Designing a Helical Minibinder Against a MarR Family Regulator

A protein surface that mixes charged, polar and oily groups poses a chemical problem for a binder. Covering the oily parts releases water, which is favorable, but covering the polar parts is costly unless the binder replaces their lost hydrogen bonds. The surface here belongs to a DNA-binding MarR family transcriptional regulator from Alphaproteobacteria, and the binder is a two-helix protein of 68 residues. Every structure and outcome below is a computed prediction, untested by experiment.

Target sequence: MYRFSNSLPYLLARLGVRMGDLFVRVIRHEKLTLPMYRVLAALSEQGHPLRLGEIAELTSADVSTLSRIVAEMSRAGLLTRDRPENDQRSLQVALTPDGAELAARLMPIAQYYEEVATGAMSAKEAAELKRVLVELYKNLDRLEHEVEAGLIEVPAAKAPKAMREPEVDAKSDAKGSAGRRRKIPRK

Starting binder: ESLAESYKESYLSQLKNQDKWVKEKLSSSSSSSSSESILEYYKKFRKVIKKSFKKYYKALKELDKRAQ

A model of the two together, with the target as the first chain:
């Protein structure tokens, strides 16, 4: 039975917010926000310069927001930017030595947080959890396709039976042009 | 899973990603100045992550001992 408080979006969002809040308490001492940390982590993990669009994919962030964050981090001496054209998606971003050192200091703390969160899970169980999460994420490609194709619609609210004629007031007995909508496909 | 071993795996993965990137960039490079820039970034970044690994791996090994 589906319940909101046991749904995947609810459980995942609450976990992410809580772990993020706990991590912010550490990284704010380095004058970092959580989005800044994610940029550092992405660049550190890949080990080479990345285009802004590649960082956006790795961090699930929009490019305009990342452009602002990367500019701030560059002013702080954590990374460099190279823009071969006047296109934000072609912007190349690389860690400075200071940025790389900071990432190296923070990553073990992030690893520890994850170790605590997985608690009594075996290494095999923790790996399986991550594999399942990755699979769930990939399954959203089909859902995204259905949404983009207009296949998911909210059923229309039914107007009271006595209101069929032109709608002249939001609180009146009038009804605007009748719309017909498909039912939302369900499990 | 120990913290030190997880950190070591991350370190080795960084080295592998970097090696792959350098190989790809050098094989597609058409000029020696481009190759020099790639190698300079590679050398600088690798030096930083190796230094950090030596320092923090030792610290994590000590933490793992206390957890026993």
């Amino acid at each position: 039975m589906y319940r909101f408080s046991n749904s995947l979006p609810y459980l995942l969002a609450r976990l992410g917010v809580r772990m993020g809040d706990l991590f912010v308490r550490v990284i704010r001492h380095e004058k970092l926000t959580l989005p800044m940390y994610r940029v550092l982590a992405a660049l550190s993990e890949q080990g080479h310069p990345l285009r802004l669009g590649e960082i956006a994919e790795l961090t699930s962030a929009d490019v305009s927001t990342l452009s602002r964050i990367v500019a701030e981090m560059s002013r702080a001496g954590l990374l460099t930017r190279d823009r071969p054209e006047n296109d934000q998606r072609s912007l190349q971003v690389a860690l400075t030595p200071d940025g790389a050192e900071l990432a190296a200091r923070l990553m073990p703390i992030a690893q520890y947080y994850e170790e605590v969160a997985t608690g009594a899970m075996s290494a095999k169980e923790a790996a399986e959890l991550k594999r399942v999460l990755v699979e769930l994420y990939k399954n959203l490609d089909r859902l995204e396709h259905e949404v983009e194709a207009g296949l998911i619609e909210v059923p229309a609210a039914k107007a009271p039976k006595a209101m069929r004629e032109p709608e002249v007031d939001a609180k009146s007995d009038a009804k605007g042009s009748a719309g017909r909508r498909r039912k939302i496909p369900r499990k | 899973e120990s913290l030190a071993e997880s950190y070591k795996e991350s370190y080795l993965s960084q080295l592998k990603n970097q090696d792959k990137w350098v190989k790809e960039k050098l094989s597609s490079s058409s000029s020696s100045s481009s190759s020099e820039s790639i190698l300079e970034y590679y050398k600088k970044f690798r030096k930083v992550i190796k230094k950090s690994f030596k320092k923090y791996y030792k610290a994590l090994k000590e933490l793992d001992k206390r957890a026993q």

The starting design has no reliable placement on the target, so its residues have no dependable contacts. Each variant is made from the best design so far and compared with it. Changes always refer to the binder.

The first variant combines E1L, at the binder's loose end, with L60I in the second helix. Is the predicted effect on affinity positive, negative or null?

Result: Null, most likely. L1 only grazes the target's E115 and A123, while I60 rests against its P108. Isoleucine keeps the size and oily character of leucine, which may be why little changes. The starting design stays.

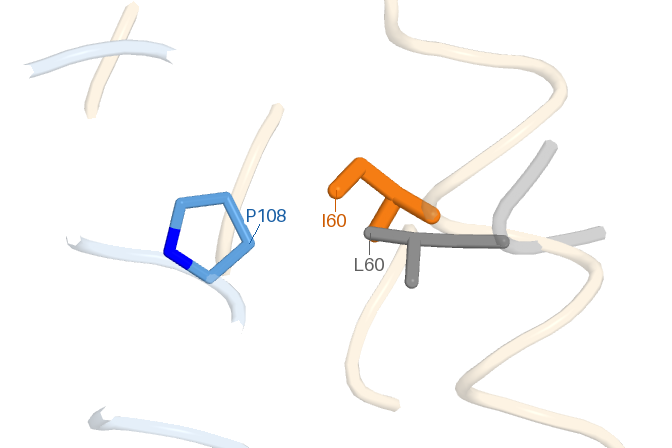
L60I beside target P108, with the old side chain in gray, the new one in orange and the target in blue. In every panel, a dashed line is a polar contact in that particular model; the description keeps to bonds found in a majority of the models.

Next come N17S and Q18F in the first helix and Y41A in the second, all at positions with no established partner. True or false: together they are predicted to favor binding.

Result: False; they are expected to disfavor it. The binder still finds no convincing position. Two polar amides and an aromatic ring are replaced at once, so no single change can be blamed.

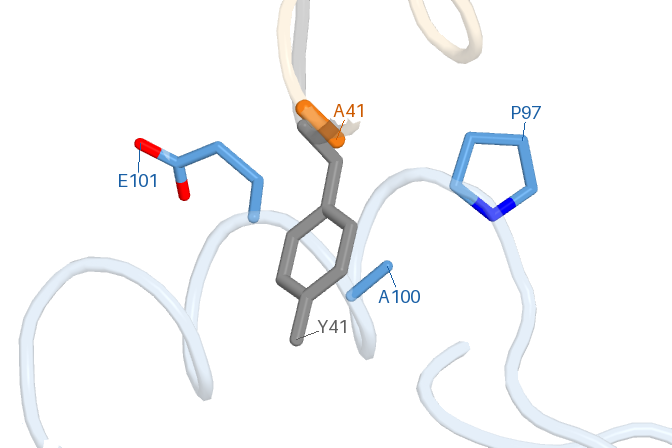
Y41A near target P97, A100 and E101, with the old binder laid onto the new pose.

Y7K and Y41N replace a tyrosine in each helix, neither with a known contact. Should this variant be expected to bind worse than the best design so far?

Result: Yes, the prediction is worse, and the placement remains uncertain. Lysine and asparagine both give up a broad ring that could bury surface, a possible cost that the contacts cannot confirm.

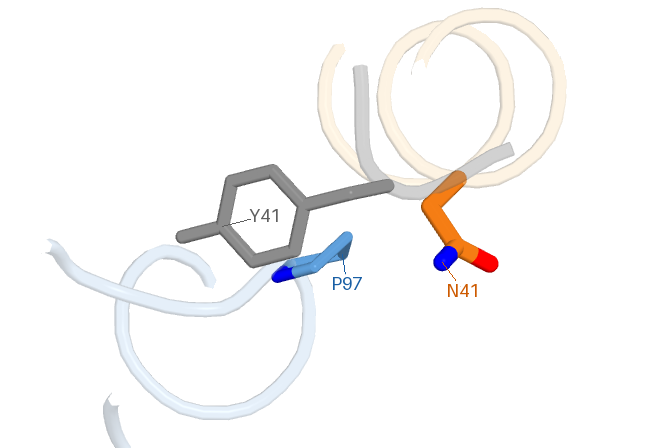
Y41N near target P97, with the old binder laid onto the new pose.

Y41F alone keeps the ring of that same tyrosine and removes its hydroxyl. Is the predicted effect on affinity positive, negative or null?

Result: Negative, most likely. No dependable pose emerges, but since only the hydroxyl differs, that group appears useful in the starting design, perhaps for hydrogen bonding.

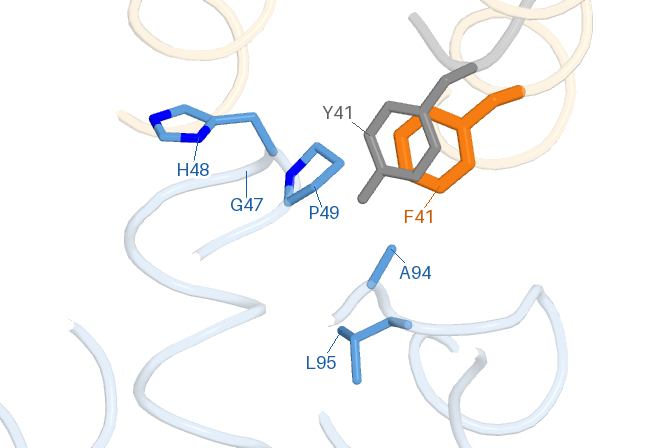
Y41F with target G47, H48, P49, A94 and L95.

In the first helix, S10N lengthens a small polar side chain and W21Y shrinks an aromatic one. Neither old residue has a settled partner. True or false: the pair is predicted to favor binding.

Result: False; binding is expected to suffer. With the binder still unplaced, the contacts cannot say which change matters.

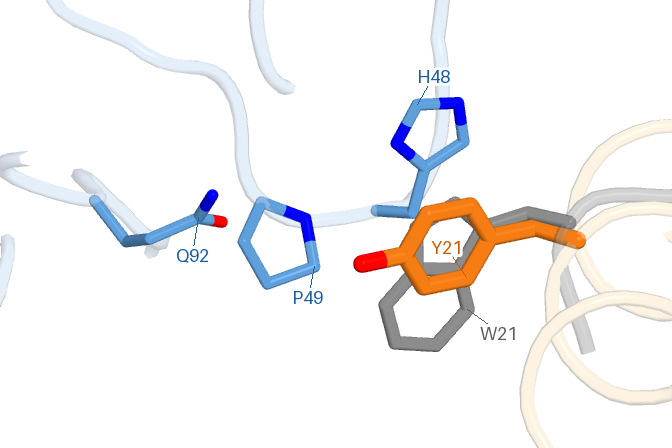
W21Y with target H48, P49 and Q92.

E1D, S6D and Y7W shorten the terminal acid, add another acid to the first helix and enlarge the ring next to it, again where no contacts are established. Should the predicted binding be worse?

Result: Yes, worse, with no reliable pose. Aspartate is a poor helix former and tryptophan needs extra room, but either explanation is a guess.

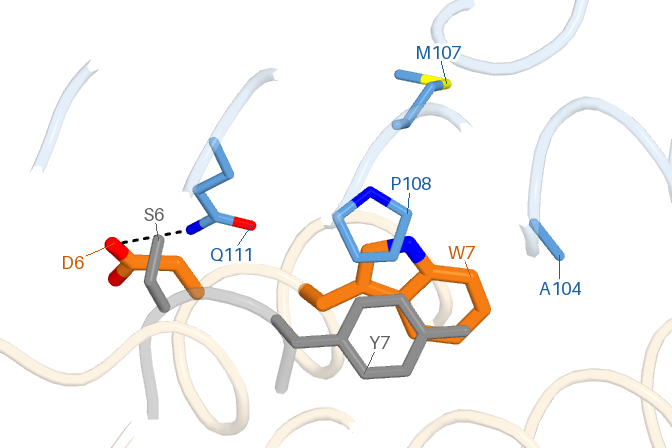
Y7W and S6D with target A104, M107, P108 and Q111.

E1H removes the terminal acid, and Y41I puts a branched aliphatic group in place of the tyrosine, whose partners are still unknown. Is the predicted effect on affinity positive, negative or null?

Result: Negative, most likely, and the pose stays unresolved. Alanine, asparagine, phenylalanine and isoleucine at position 41 all lack the phenolic hydroxyl, and all appear in poorer variants, though only phenylalanine is tested alone.

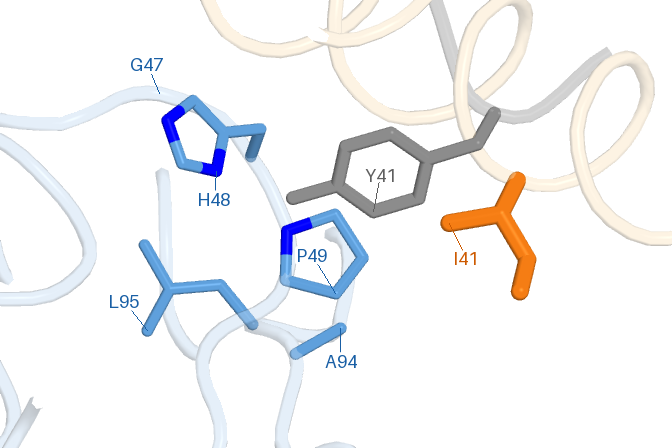
Y41I with target G47, H48, P49, A94 and L95.

Q14S shortens a polar side chain in the middle of the first helix, where glutamine has no defined contact. True or false: this change is predicted to favor binding.

Result: True. The binder now takes a definite position, with S14 hydrogen bonded to the backbone of target S44. In this pose the binder's Y41 also bonds to the backbone of target L95, a plausible role for its hydroxyl. A short serine probably lets the helix approach closely while still satisfying a polar group. Q14S is carried forward.

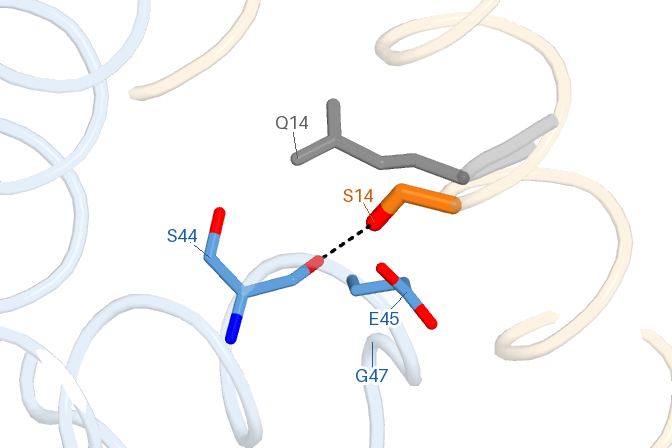
Q14S with target S44, E45 and G47.

S14H replaces the serine bonded to target S44, and K44L replaces a second-helix lysine that lies against target P97. Should this variant be expected to bind worse?

Result: Yes, far worse by prediction, and the defined pose disappears. Histidine, like glutamine, may be too large for a close approach at position 14, although K44L could also contribute.

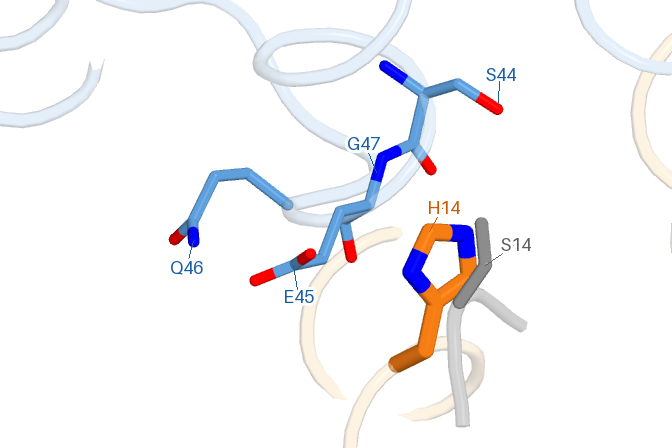
S14H with target S44, E45, Q46 and G47.

L3Y changes a leucine nestled against the target's Q111, Y112 and E115, and L60S changes one that touches its P108. Is the predicted effect on affinity positive, negative or null?

Result: Strongly negative, most likely. The binder again loses its placement. A bulky ring may not fit at position 3, and serine puts a polar group beside an oily proline, but the two effects cannot be separated.

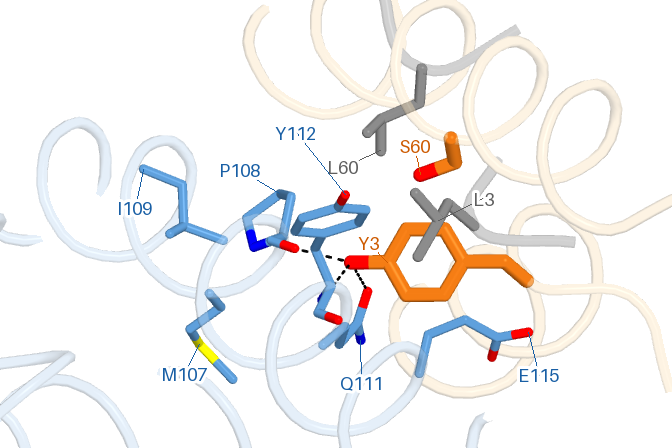
L3Y and L60S with target P108, Q111, Y112, E115 and their neighbors.

F45M and A59L both lie in the second helix. F45 sits against the target's L95 and A100, while A59 makes no lasting contact. True or false: the pair is predicted to favor binding.

Result: True. M45 settles against target T96, and L59 has no consistent partner. In the first helix, Y7 gains a hydrogen bond to the backbone of target A104, S10 gains one to target Q111, and N17 meets target Q46. Y41 loses its bond to L95, so that bond is evidently dispensable here. Flexible methionine may let the binder seat differently, though L59 could help too. Both changes are kept.

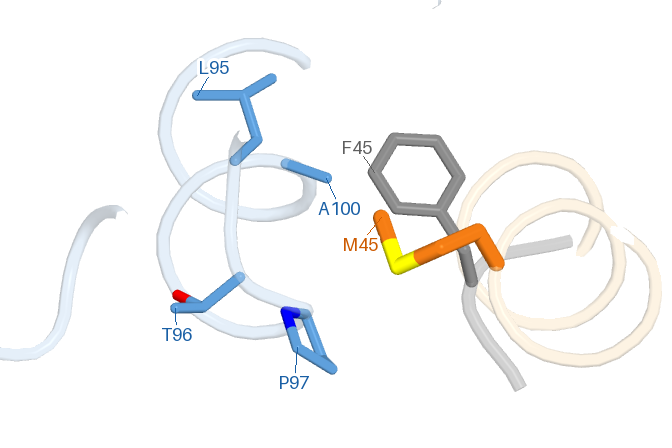
F45M with target L95, T96, P97 and A100.

S6T adds a methyl group to a first-helix serine that just brushes target Q111. S34A changes a second-helix serine with no regular target contact. Should the predicted binding be worse?

Result: No, it is expected to be better. T6 now leans on Q111, and the neighboring Y7 gains contact with target M107. A34 stays clear of the target, but alanine generally stabilizes helices. Either change could account for the gain, and both are kept.

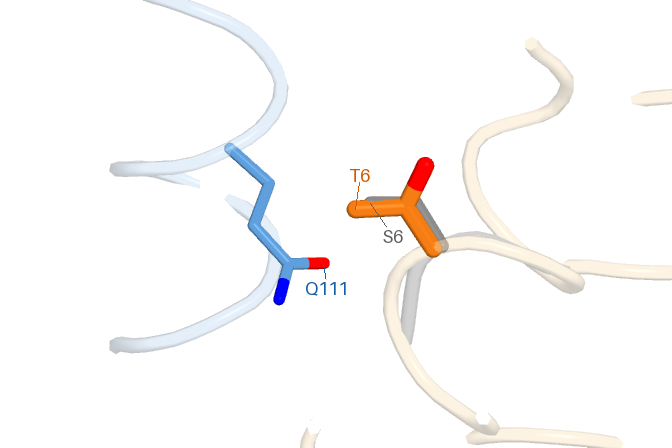
S6T beside target Q111.

W21Y now comes alone, at a position where tryptophan lies against H48 and P49 in a target loop. Is the predicted effect on affinity positive, negative or null?

Result: Strongly negative, most likely. Tyrosine touches the same residues, yet farther along the helix Y7 loses its contact with M107, and both S10 and the backbone of Y7 lose hydrogen bonds to Q111. The larger tryptophan ring may set the position of the whole helix. A change can preserve its local contacts and still disturb distant ones.

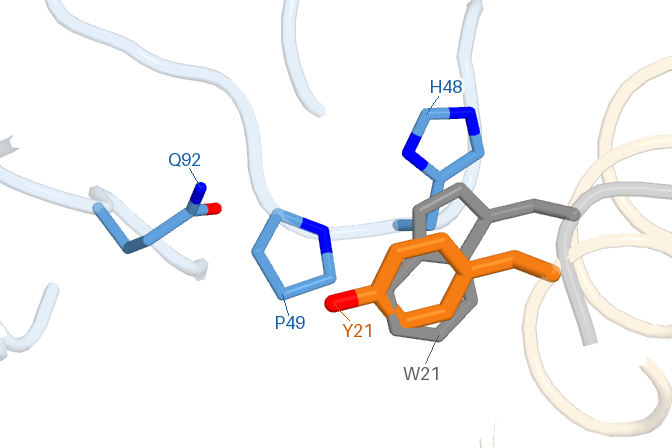
W21Y with target H48, P49 and Q92.

L3I alters the branching of the leucine that meets target Q111, Y112 and E115, and comes with W21Y at the H48 and P49 contact. True or false: this combination is predicted to favor binding.

Result: False; it is expected to disfavor binding greatly. Y21 keeps the loop contacts and I3 keeps Y112 and E115, but I3 and T6 both leave Q111. Y7 loses M107 and its bond to A104. Since W21Y alone is so costly in the predictions, the effect of L3I remains unclear.

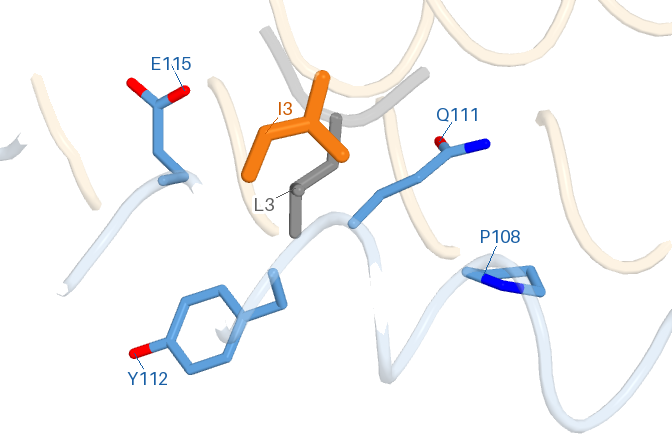
L3I with target P108, Q111, Y112 and E115.

Another variant joins Q18G, W21Y and A67L. Q18 rests on target G47 and hydrogen bonds to its backbone, W21 covers H48 and P49, and A67, near the end of the second helix, has no stable contact. Should this variant be expected to bind worse?

Result: Yes, much worse by prediction. G18 only skims the target and the G47 bond is gone. Y21 adds a hydrogen bond to target Q92, L67 reaches target Y112, and Y7 packs against Q111. However, the M107 contact and the Q111 hydrogen bonds vanish, just as with W21Y alone. The smaller ring probably explains much of the loss, and glycine may also loosen the helix.

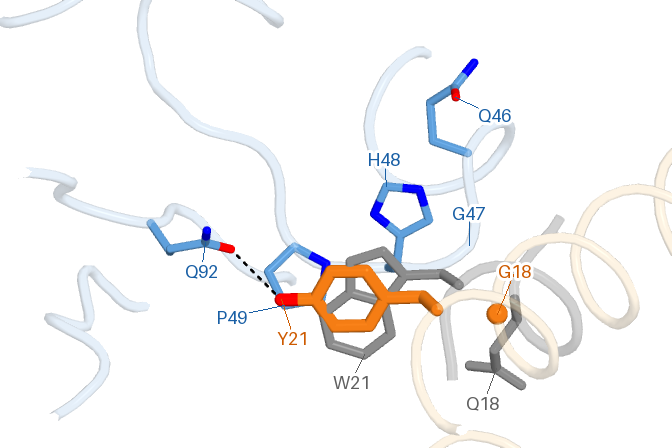
W21Y and Q18G with target Q46, G47, H48, P49 and Q92.

Y42H, L60A and A67L all fall in the second helix. L60 lies against target P108, while Y42 and A67 have no persistent partners. Is the predicted effect on affinity positive, negative or null?

Result: Strongly positive, most likely. L67 lies against the target's Y112 and E115. A60 hardly reaches P108, but the binder's L59 and L63 now both do. M45 gains target L95, T6 leaves Q111, and H42 remains off the interface. A small, nonpolar residue at position 60 may let its neighbors close around the proline while L67 extends the oily contact, though no change is isolated. All three are kept.

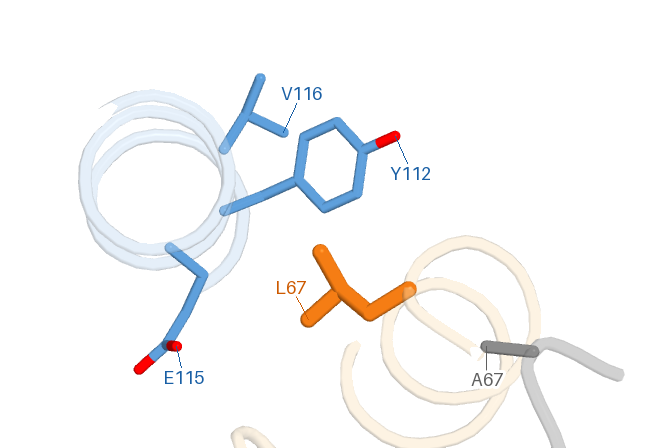
A67L with target Y112, E115 and V116, with the old binder laid onto the new pose.

This variant is the best overall, with a confidently modelled interface and far better predicted binding than the start. It carries S6T, Q14S, S34A, Y42H, F45M, A59L, L60A and A67L.

Final binder: ESLAETYKESYLSSLKNQDKWVKEKLSSSSSSSASESILEYHKKMRKVIKKSFKKYYKLAKELDKRLQ

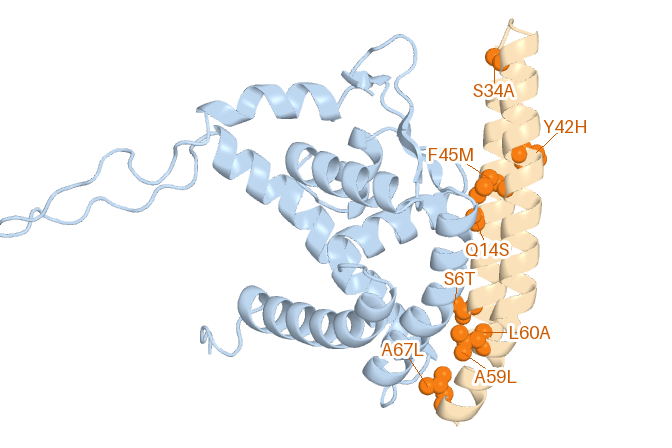
The final complex, with the target in pale blue, the binder in pale orange and the side chains that differ from the start as orange spheres.

The predictions favor a binder that offers hydrogen bonds to the target's exposed backbone and nonpolar surface to its rings. Along target residues 44 to 49, that means a small serine at binder position 14 for the S44 backbone, the amides of N17 and Q18 for the E45 and G47 backbones, and tryptophan at 21 over H48 and P49, with Y41 also against P49. Serine 14 and tryptophan 21 have the clearest support, since each position is tested alone.

Around target P97, the modelled interface uses the binder's K44, flexible M45 and V48. Along the target helix from E101 to E115, Y7 and Y56 supply both rings and hydrogen bonds, to the A104 backbone and to E101 respectively. Leucines at 3, 59, 63 and 67 cover P108 and Y112, with room left by alanine at 60. These preferences rest on contacts and combined changes, so they are less certain.

Above all, the predictions argue against tyrosine at 21, and against larger side chains at 14. More tentatively, they discourage replacing Y7 or Y41, a bulky ring at 3, glycine at 18 and a polar residue at 60.